Biochemist: Our starting design is a 64-residue minibinder against the crossover junction endodeoxyribonuclease RuvC from Chlorobiales.

Target: MITLGVDPGSIVTGYGVIGKSEAGFRVFDYSAIRPGGKCDFPQRIKYIYDTLEKVICAYKPTQLSLETAFYGKNAQSALKLGQVRGAIIILAMNYNLKFVEYSPREVKKSVAGTGNASKEQVAYMVKKMLSIDDEKMALDTSDALAIALCGHFKSASMAASEFKKQSRKATSWGEYILQNPQVVVK

Binder: SRRRRRRERLIAELLADFLRWRRENARRRRDGDDDDDDDGVSEEDLEEDLAEYAAILLAAFGPQ

Backbone model:
């Protein structure tokens, strides 16, 4: 299973491509899409679409994941973001990708353990989970990688939710760490 | 196996990092404060959150 996570923005759109491997997860690609200041808005949408299409053709993901996000702040910004999201949705449908949306809280909870994690905590956890040493990785791409990871973790989280109902084994790992924090210091 | 021990070590490190970030956030609340709506605390909430995150990590990174 290869997942394309996308963090859409009107100025910068991040993406990350992650597959499941025996050792955990493998990062195939991540980048920030910056259409340039001279592009008008339709040209920016086309540039985002075309760039993501190349990524889909290169890595052949089976799922495209977005973060649900609408807060109703600025109506013009919300409409522009909706247009960008609409283009991404149609791209996913044209390539027969499974399209899934996750809330910001779901993404944070899956990669950082809490739905109110800071962007710093999310970026740290993503880099550690994926063994990324890129000091220059943009926060926009760490957010997109987190969205892609959430897709993999939600499948496991359905199993984990069931496991939590029977939770004694997971509690035993938690109890060990609480009683022995120094074994993992540094 | 070596692969099992590596995964267990990663999971343990991620849980320790979760605890470190939670402790740092609690310290910020005391010192700089204000996103305080009375999280109340606790060790009960910590224990549940830790168990839940551990279960997620075990399912995601554990043996197949």
């Amino acid at each position: 299973m290869i997942t394309l996570g996308v963090d859409p923005g009107s100025i910068v759109t991040g993406y990350g491509v992650i597959g499941k491997s025996e050792a955990g997860f493998r990062v195939f690609d991540y980048s920030a899409i910056r259409p340039g200041g001279k592009c008008d808005f339709p040209q920016r949408i086309k540039y985002i679409y075309d760039t993501l299409e190349k990524v889909i053709c290169a890595y052949k993901p089976t799922q495209l994941s977005l973060e649900t996000a609408f807060y109703g702040k600025n109506a013009q910004s919300a409409l522009k973001l909706g247009q960008v999201r609409g283009a991404i949705i149609i791209l996913a449908m044209n390539y027969n990708l499974k399209f899934v949306e996750y809330s910001p809280r779901e993404v944070k909870k899956s990669v950082a353990g809490t739905g109110n994690a800071s962007k710093e905590q999310v970026a740290y956890m993503v880099k550690k989970m994926l063994s990324i040493d890129d000091e220059k990785m943009a926060l926009d791409t760490s957010d997109a990688l987190a969205i892609a990871l959430c897709g993999h973790f939600k499948s496991a989280s359905m199993a984990a939710s069931e496991f939590k109902k029977q939770s004694r084994k997971a509690t035993s790992w938690g109890e060990y760490i609480l009683q022995n924090p120094q074994v993992v210091v540094k | 196996s070596r692969r099992r021990r590596r995964r267990e070590r990663l999971i343990a490190e991620l849980l320790a990092d979760f605890l470190r970030w939670r402790r740092e956030n609690a310290r910020r609340r005391r010192d700089g404060d204000d996103d305080d709506d009375d999280d109340g605390v606790s060790e009960e909430d910590l224990e549940e959150d830790l168990a839940e995150y551990a279960a997620i990590l075990l399912a995601a990174f554990g043996p197949q």

How does it sit?

Structural biologist: Every structure and binding effect here is computed rather than measured. Two binder helices meet RuvC. On the first, Glu13 and Asp17 form salt bridges with target Lys128. On the second, Tyr53 lies against target residues 111–113, and Phe61 against target Phe25, Met129 and Phe153. Any residue numbered above 64 is RuvC's.

Biochemist: Binder Trp21 touches Glu120, Gln121 and Tyr124, while Tyr53 hydrogen-bonds to Val111's backbone. W21I/Y53F: good idea or bad?

Structural biologist: Good idea; predicted affinity rises, making this the incumbent. In a shifted pose, Ile21 meets Gln121 and Met125, Phe53 adds Met125 and Met129, and binder Glu24 and Asn25 hydrogen-bond to Gln121. Nonpolar side chains probably suit those methionines, though neither mutation can be credited alone.

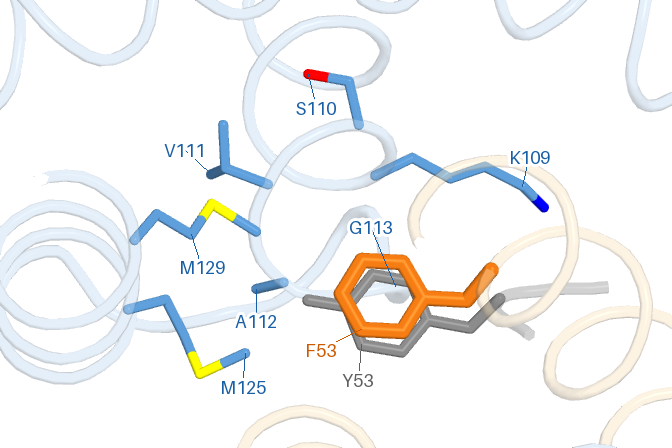
Y53F beside target residues 109–113, Met125 and Met129, with the old side chain gray, the new orange and the target's residues blue. Each close-up shows one of several predicted models, with close polar atoms joined by dashes; the text goes by what most predictions agree on, which may be fewer bonds.

Biochemist: Binder Glu13 pairs with Lys128, Ile21 covers Met125, and Arg4 and Glu47 lack stable contacts. Might R4S/E13D/I21D/E47D bind more poorly?

Structural biologist: Yes, far poorer binding is expected. The pose moves, Asp13 loses the salt bridge, Asp21 leaves Met125, and both hydrogen bonds to Gln121 disappear. A carboxylate probably substitutes badly for hydrocarbon at position 21.

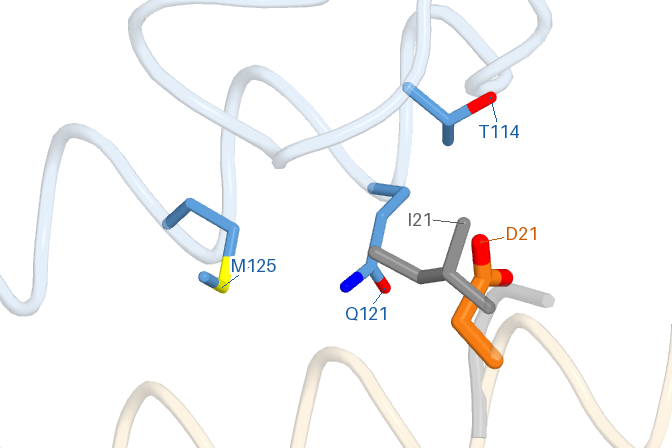
I21D with target Thr114, Gln121 and Met125.

Biochemist: Binder Leu10 grazes Lys128, and Glu52 grazes Lys109. Would L10I/E52D make binding worse or better?

Structural biologist: Worse, by prediction. Ile10 has no lasting contact and Asp52 still grazes Lys109; such small differences don't explain the drop.

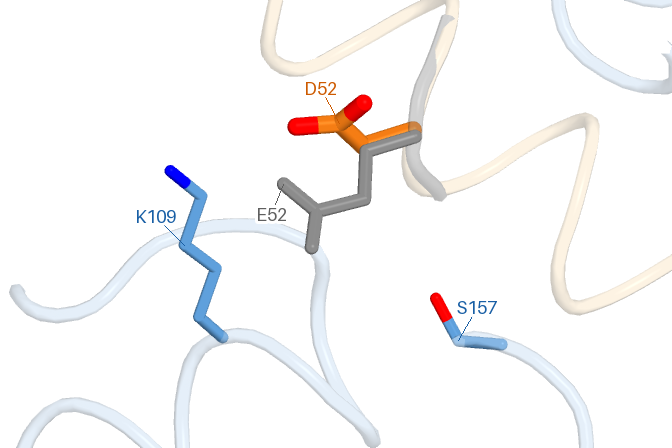
E52D with target Lys109 and Ser157.

Biochemist: Binder Leu15 touches Ile177, and Ala51 and Glu52 only skim RuvC. Ala60 rests on target Phe25 and Phe153, its backbone hydrogen-bonded to target Lys20. Is L15Y/A51G/E52P/A60S a good idea?

Structural biologist: A bad one; modelled binding drops. The binder shifts, Tyr15 meets Leu178, Ser60 loses that hydrogen bond, and Phe53 leaves Val111 and Ala112. Adjacent glycine and proline may destabilize the second helix.

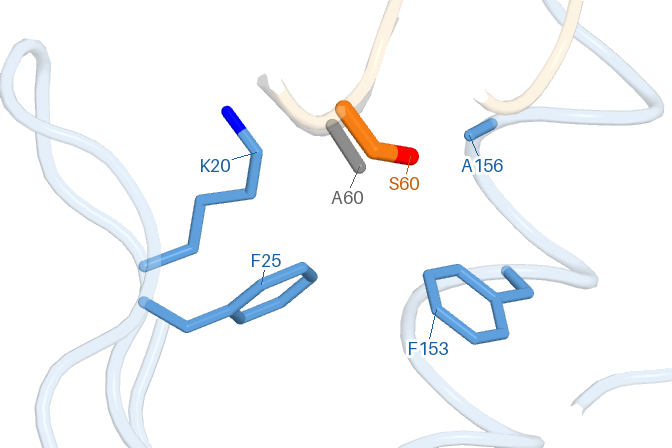
A60S with target Lys20, Phe25, Phe153 and Ala156.

Biochemist: Binder Asp17 bonds with Tyr124 and Lys128, Leu15 touches Ile177, Ile56 touches Phe153, and Pro63 has no regular partner. Might L15S/D17E/I56Y/P63F weaken binding?

Structural biologist: Yes, a large loss is predicted. Ser15 keeps Ile177, Tyr56 switches to Ser157, and Phe63 reaches Lys169. Glu17 loses both hydrogen bond and salt bridge, suggesting that the acid's length matters.

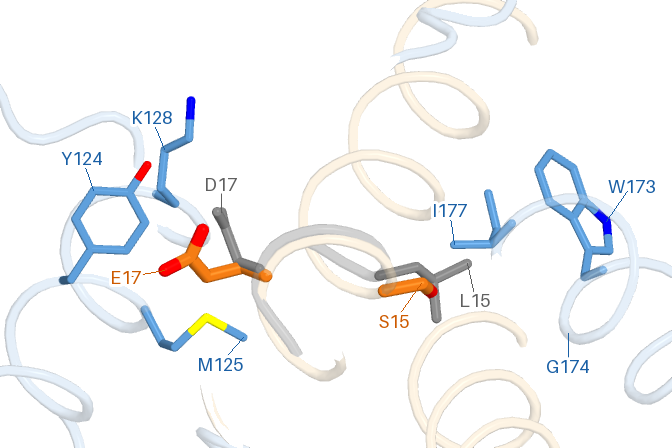
D17E and L15S with target Tyr124, Met125, Lys128 and Ile177.

Biochemist: Binder Phe53 spans target residues 111–113 and both methionines, while Leu57 brushes Met129. Hypothetically, is F53W/L57E worse or better?

Structural biologist: Far worse, as computed. Both new residues contact Trp173 in an altered pose, and binder Ala60 lets go of target Lys20 and Phe153. The largely nonpolar patch may reject the bigger ring, the charge, or both.

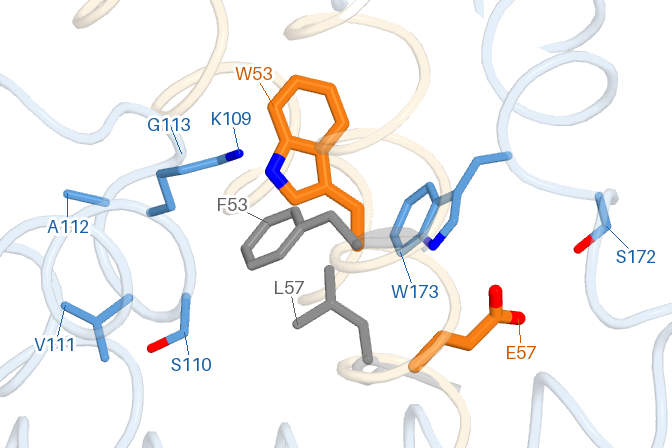
F53W and L57E with target residues 109–113 and Trp173.

Biochemist: Binder Arg20 skims Tyr124, and Ala60 sits against target Phe25 and Phe153. R20K/A60V: good or bad?

Structural biologist: Bad; predicted binding falls. The binder's new Lys20 finds no stable partner. Val60 keeps both rings but loses the backbone bond to target Lys20, perhaps through crowding.

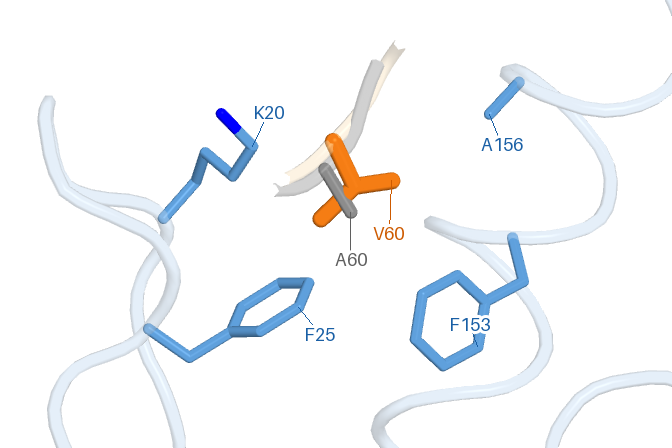
A60V with target Lys20, Phe25 and Phe153.

Biochemist: With binder Glu13 salt-bridged to Lys128 and Arg20 skimming Tyr124, might E13V/R20V bind more poorly?

Structural biologist: Yes, poorer binding is expected. Val13 touches Lys128 but cannot pair with its charge, and binder Leu14 loses that lysine. New contacts with Ile177 and Leu178 apparently don't compensate.

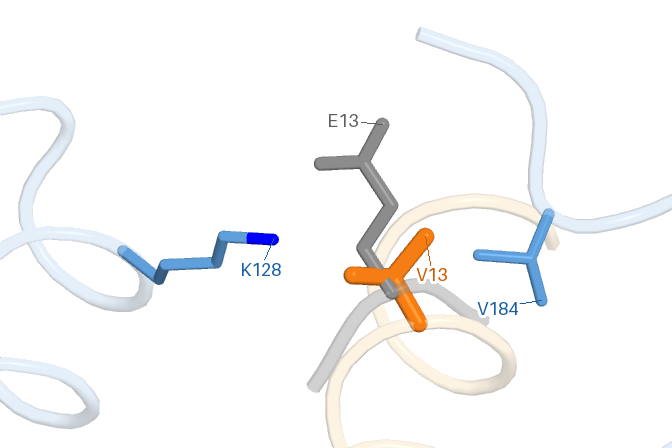
E13V with target Lys128 and Val184.

Biochemist: Binder Phe18 lies on Gly113, and Ala51 brushes Lys164 and Ala170. Would F18V/A51K be worse or better?

Structural biologist: Worse in the model. Val18 adds Ala112, while Lys51 holds nothing consistently. Binder Phe53 loses Met125 and Phe61 loses Met129, which may outweigh gains such as a salt bridge from Glu52 to Lys154.

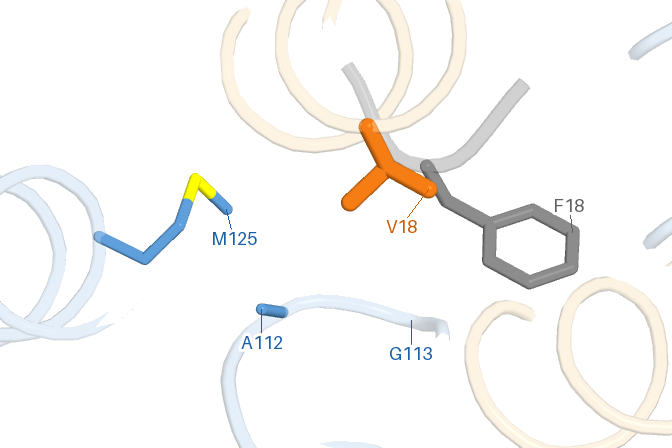
F18V with target Ala112, Gly113 and Met125.

Biochemist: Binder Ala51 and Glu52 make glancing contacts, Gly62 has no steady one, and Gln64 touches target Glu22. Is A51L/E52N/G62Y/Q64H a good idea?

Structural biologist: No, predicted binding drops steeply. Asn52 hydrogen-bonds to Lys164, but the other three scarcely engage. Binder Asp49 loses its salt bridge with Lys109 and Phe53 loses Met129, possibly accounting for some of the cost.

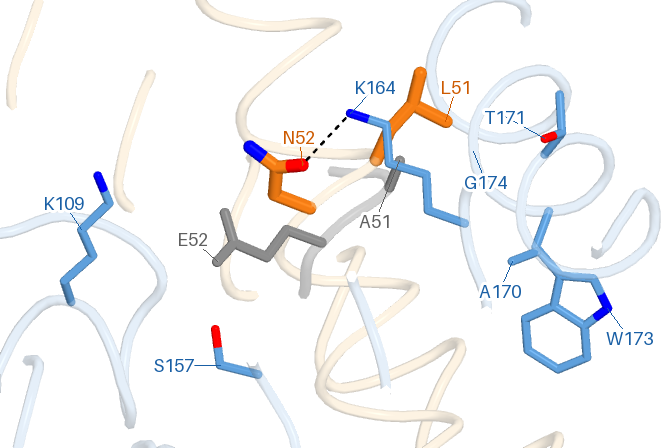
E52N and A51L with target Lys109, Lys164, Ala170 and Gly174.

Biochemist: Binder Glu13 and Leu14 both contact Lys128, and Leu14 also touches both methionines. Might E13R/L14M bind less well?

Structural biologist: Yes, much weaker binding is expected. Met14 keeps only the methionines. Arg13 hydrogen-bonds to Val185's backbone but puts positive charge beside Lys128, probably turning attraction into repulsion.

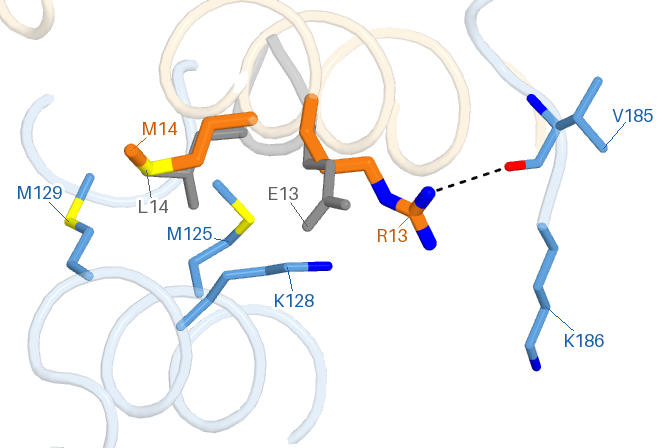
L14M and E13R with target Met125, Lys128, Met129 and Val185.

Biochemist: In the binder's loops, Asp39 grazes Asn116 and Pro63 is unengaged. Is D39N/P63G worse or better?

Structural biologist: Neither; predicted binding is similar, and the incumbent stays. Neither replacement makes a lasting contact, so these positions seem peripheral.

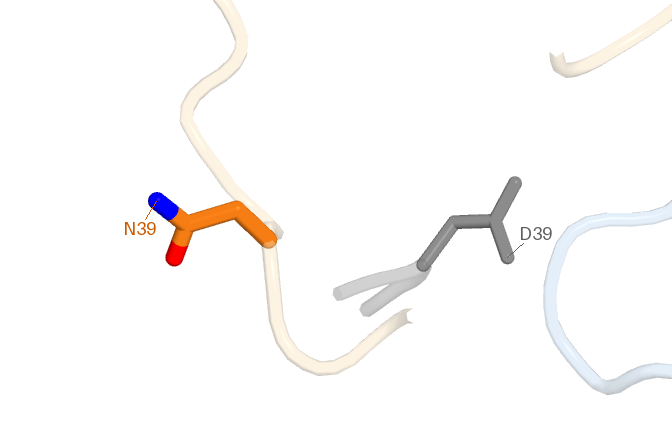
D39N, with the old binder overlaid on the new pose and no target residue near enough to draw.

Biochemist: Binder Glu47 and Ala54 have no stable target partners. E47D/A54R: good idea or bad?

Structural biologist: Neither, really. Computed binding holds steady, so these aren't kept. Asp47 stays unengaged, while Arg54 hydrogen-bonds to Ala170's backbone and leans on Trp173. Immobilizing a flexible arginine may offset the gain.

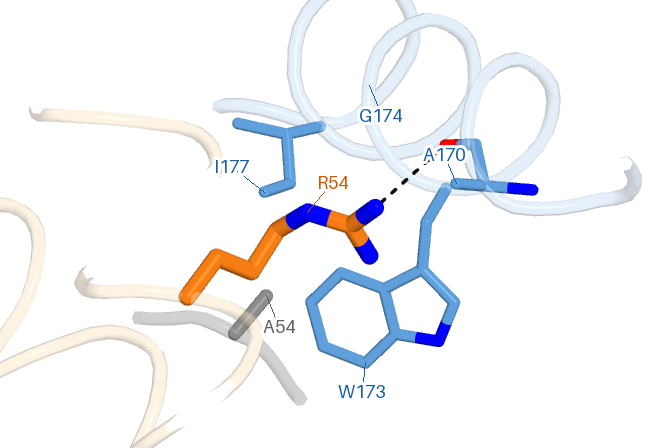
A54R with target Ala170, Trp173, Gly174 and Ile177.

Biochemist: Binder Phe18 touches Gly113, Ala60 contacts target Lys20, Phe25 and Phe153, and Glu47 and Leu50 are unengaged in the incumbent. Might F18H/E47R/L50Y/A60G bind more poorly?

Structural biologist: No; it is predicted to bind better and becomes the incumbent. His18 keeps Gly113 and hydrogen-bonds to Ala112's backbone. The pose shifts, Gly60 only brushes its neighbors, and binder Ala59 meets Ala156, though Asp49 loses its salt bridge. Arg47 and Tyr50 remain unengaged. The new hydrogen bond and reduced bulk at position 60 may both help, but neither is isolated.

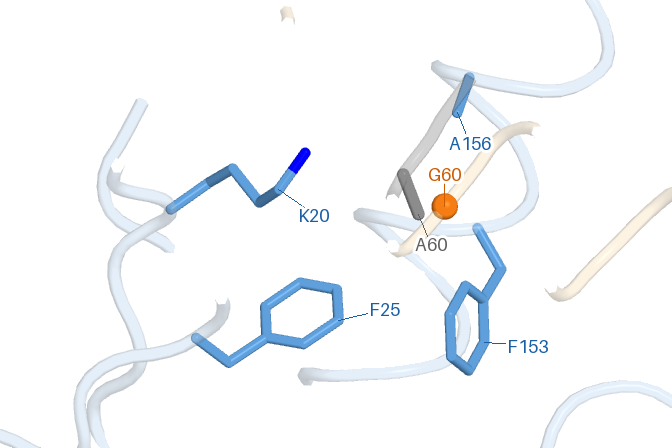
A60G with target Lys20, Phe25, Phe153 and Ala156.

Biochemist: Now binder Arg22 touches Thr114, Arg28 skims Ser118 and Gln121, Asp45 is unengaged, and Phe53 covers the methionine patch. Would R22D/R28E/D45A/F53M be worse or better?

Structural biologist: Far worse, by prediction. No reliable binding arrangement emerges, so contacts can't tell us why. The lost ring and the two charge reversals are plausible suspects.

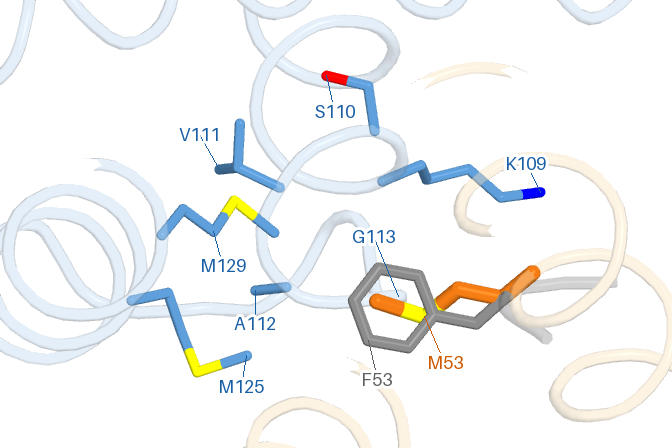
F53M, overlaid on the incumbent's pose, with target residues 109–113, Met125 and Met129.

Biochemist: Binder Arg22 and Phe53 sit as before, Arg29 grazes Asn116, and Phe61 nestles among target Phe25, Met129 and Phe153. R22S/R29H/F53H/F61W: good or bad?

Structural biologist: Bad; modelled affinity falls sharply, and the pose changes. Trp61 keeps those partners, while Ser22 and His29 contribute little contact. His53 hydrogen-bonds to Gly113's backbone but abandons both methionines, probably a poor trade.

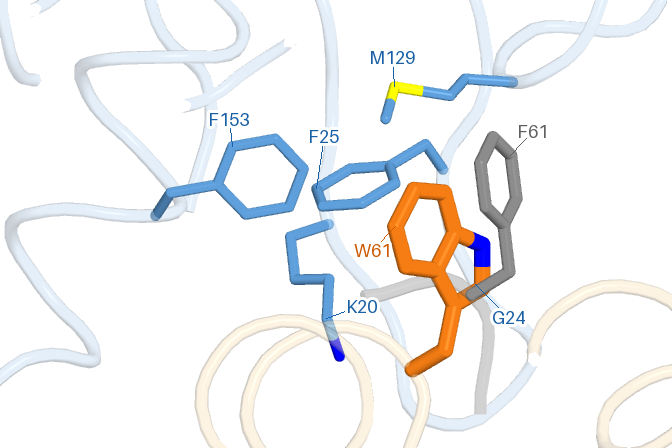
F61W with target Phe25, Met129 and Phe153.

Biochemist: Binder Asp17 holds Tyr124 and Lys128, Arg22 touches Thr114, Asp49 brushes Gly113, and Glu52 now pairs with Lys109. Might D17S/R22Q/D49W/E52S bind more poorly?

Structural biologist: Yes, far poorer binding is expected, and the mutant cannot be placed with confidence. Removing acidic partners for two target lysines is a plausible cause.

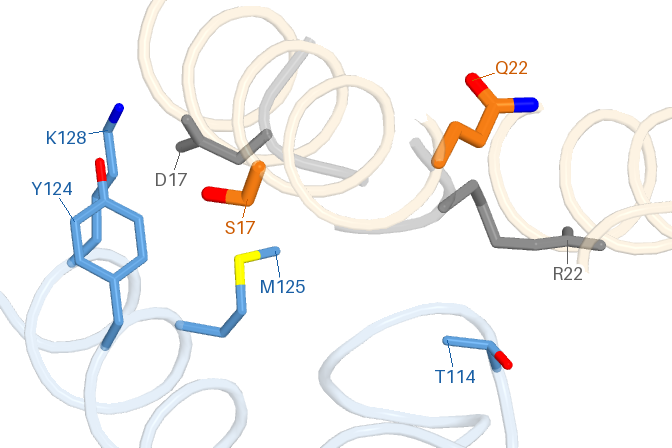
D17S and R22Q, overlaid on the incumbent's pose, with target Thr114, Tyr124, Met125 and Lys128.

Biochemist: Binder Glu13 and Leu14 contact Lys128, Phe53 covers the methionines, and Gly60 skims target Phe25 and Phe153. Hypothetically, is E13R/L14I/F53M/G60S worse or better?

Structural biologist: Much worse, as modelled. The binder shifts, with Ser60 against both target rings and Arg13 against Val184 and Val185. Ile14 loses Lys128, Asp17 loses its salt bridge, and Met53 merely grazes Lys109 and Ser110. Weakened charge pairing and nonpolar packing probably both contribute.

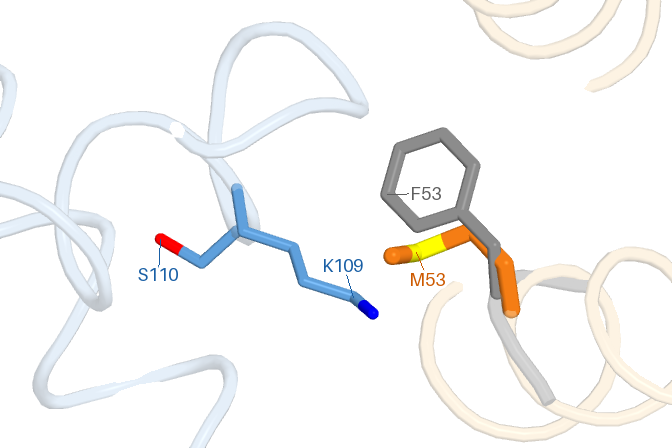
F53M with target Lys109 and Ser110, the old binder overlaid on the new pose.

Biochemist: Which design is best overall?

Structural biologist: The one carrying F18H/W21I/E47R/L50Y/Y53F/A60G. It is predicted to bind far better than the start, with a confidently modelled interface.

Its sequence: SRRRRRRERLIAELLADHLRIRRENARRRRDGDDDDDDDGVSEEDLREDYAEFAAILLAGFGPQ

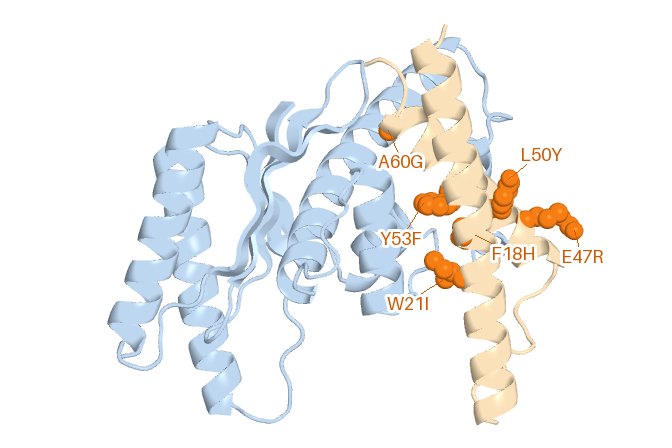
The final complex, with the target pale blue, the binder pale orange and side chains that differ from the start as orange spheres.

Biochemist: So what does this target want from a binder?

Structural biologist: The predictions favor a nonpolar center edged with acids, though the mutations came in groups, so individual preferences are inferences. Binder Leu14, Ile21, Phe53 and Phe61 together cover Met125 and Met129, while Ile56 and Phe61 meet Phe153. Glutamate at 13 and aspartate at 17 pair with Lys128, and Glu52 with Lys109. Hydrogen bonds run from His18 to Ala112's backbone, from Asp17 to Tyr124, and from binder Glu24 and Asn25 to Gln121. Position 60 appears to want glycine or alanine.

They disfavor positive charge at 13, an acid at 21, changing the length of either acid facing Lys128, and a glycine–proline pair within the second helix. Above all, they favor keeping phenylalanine at 53: every mutant that replaces it is predicted to bind far worse.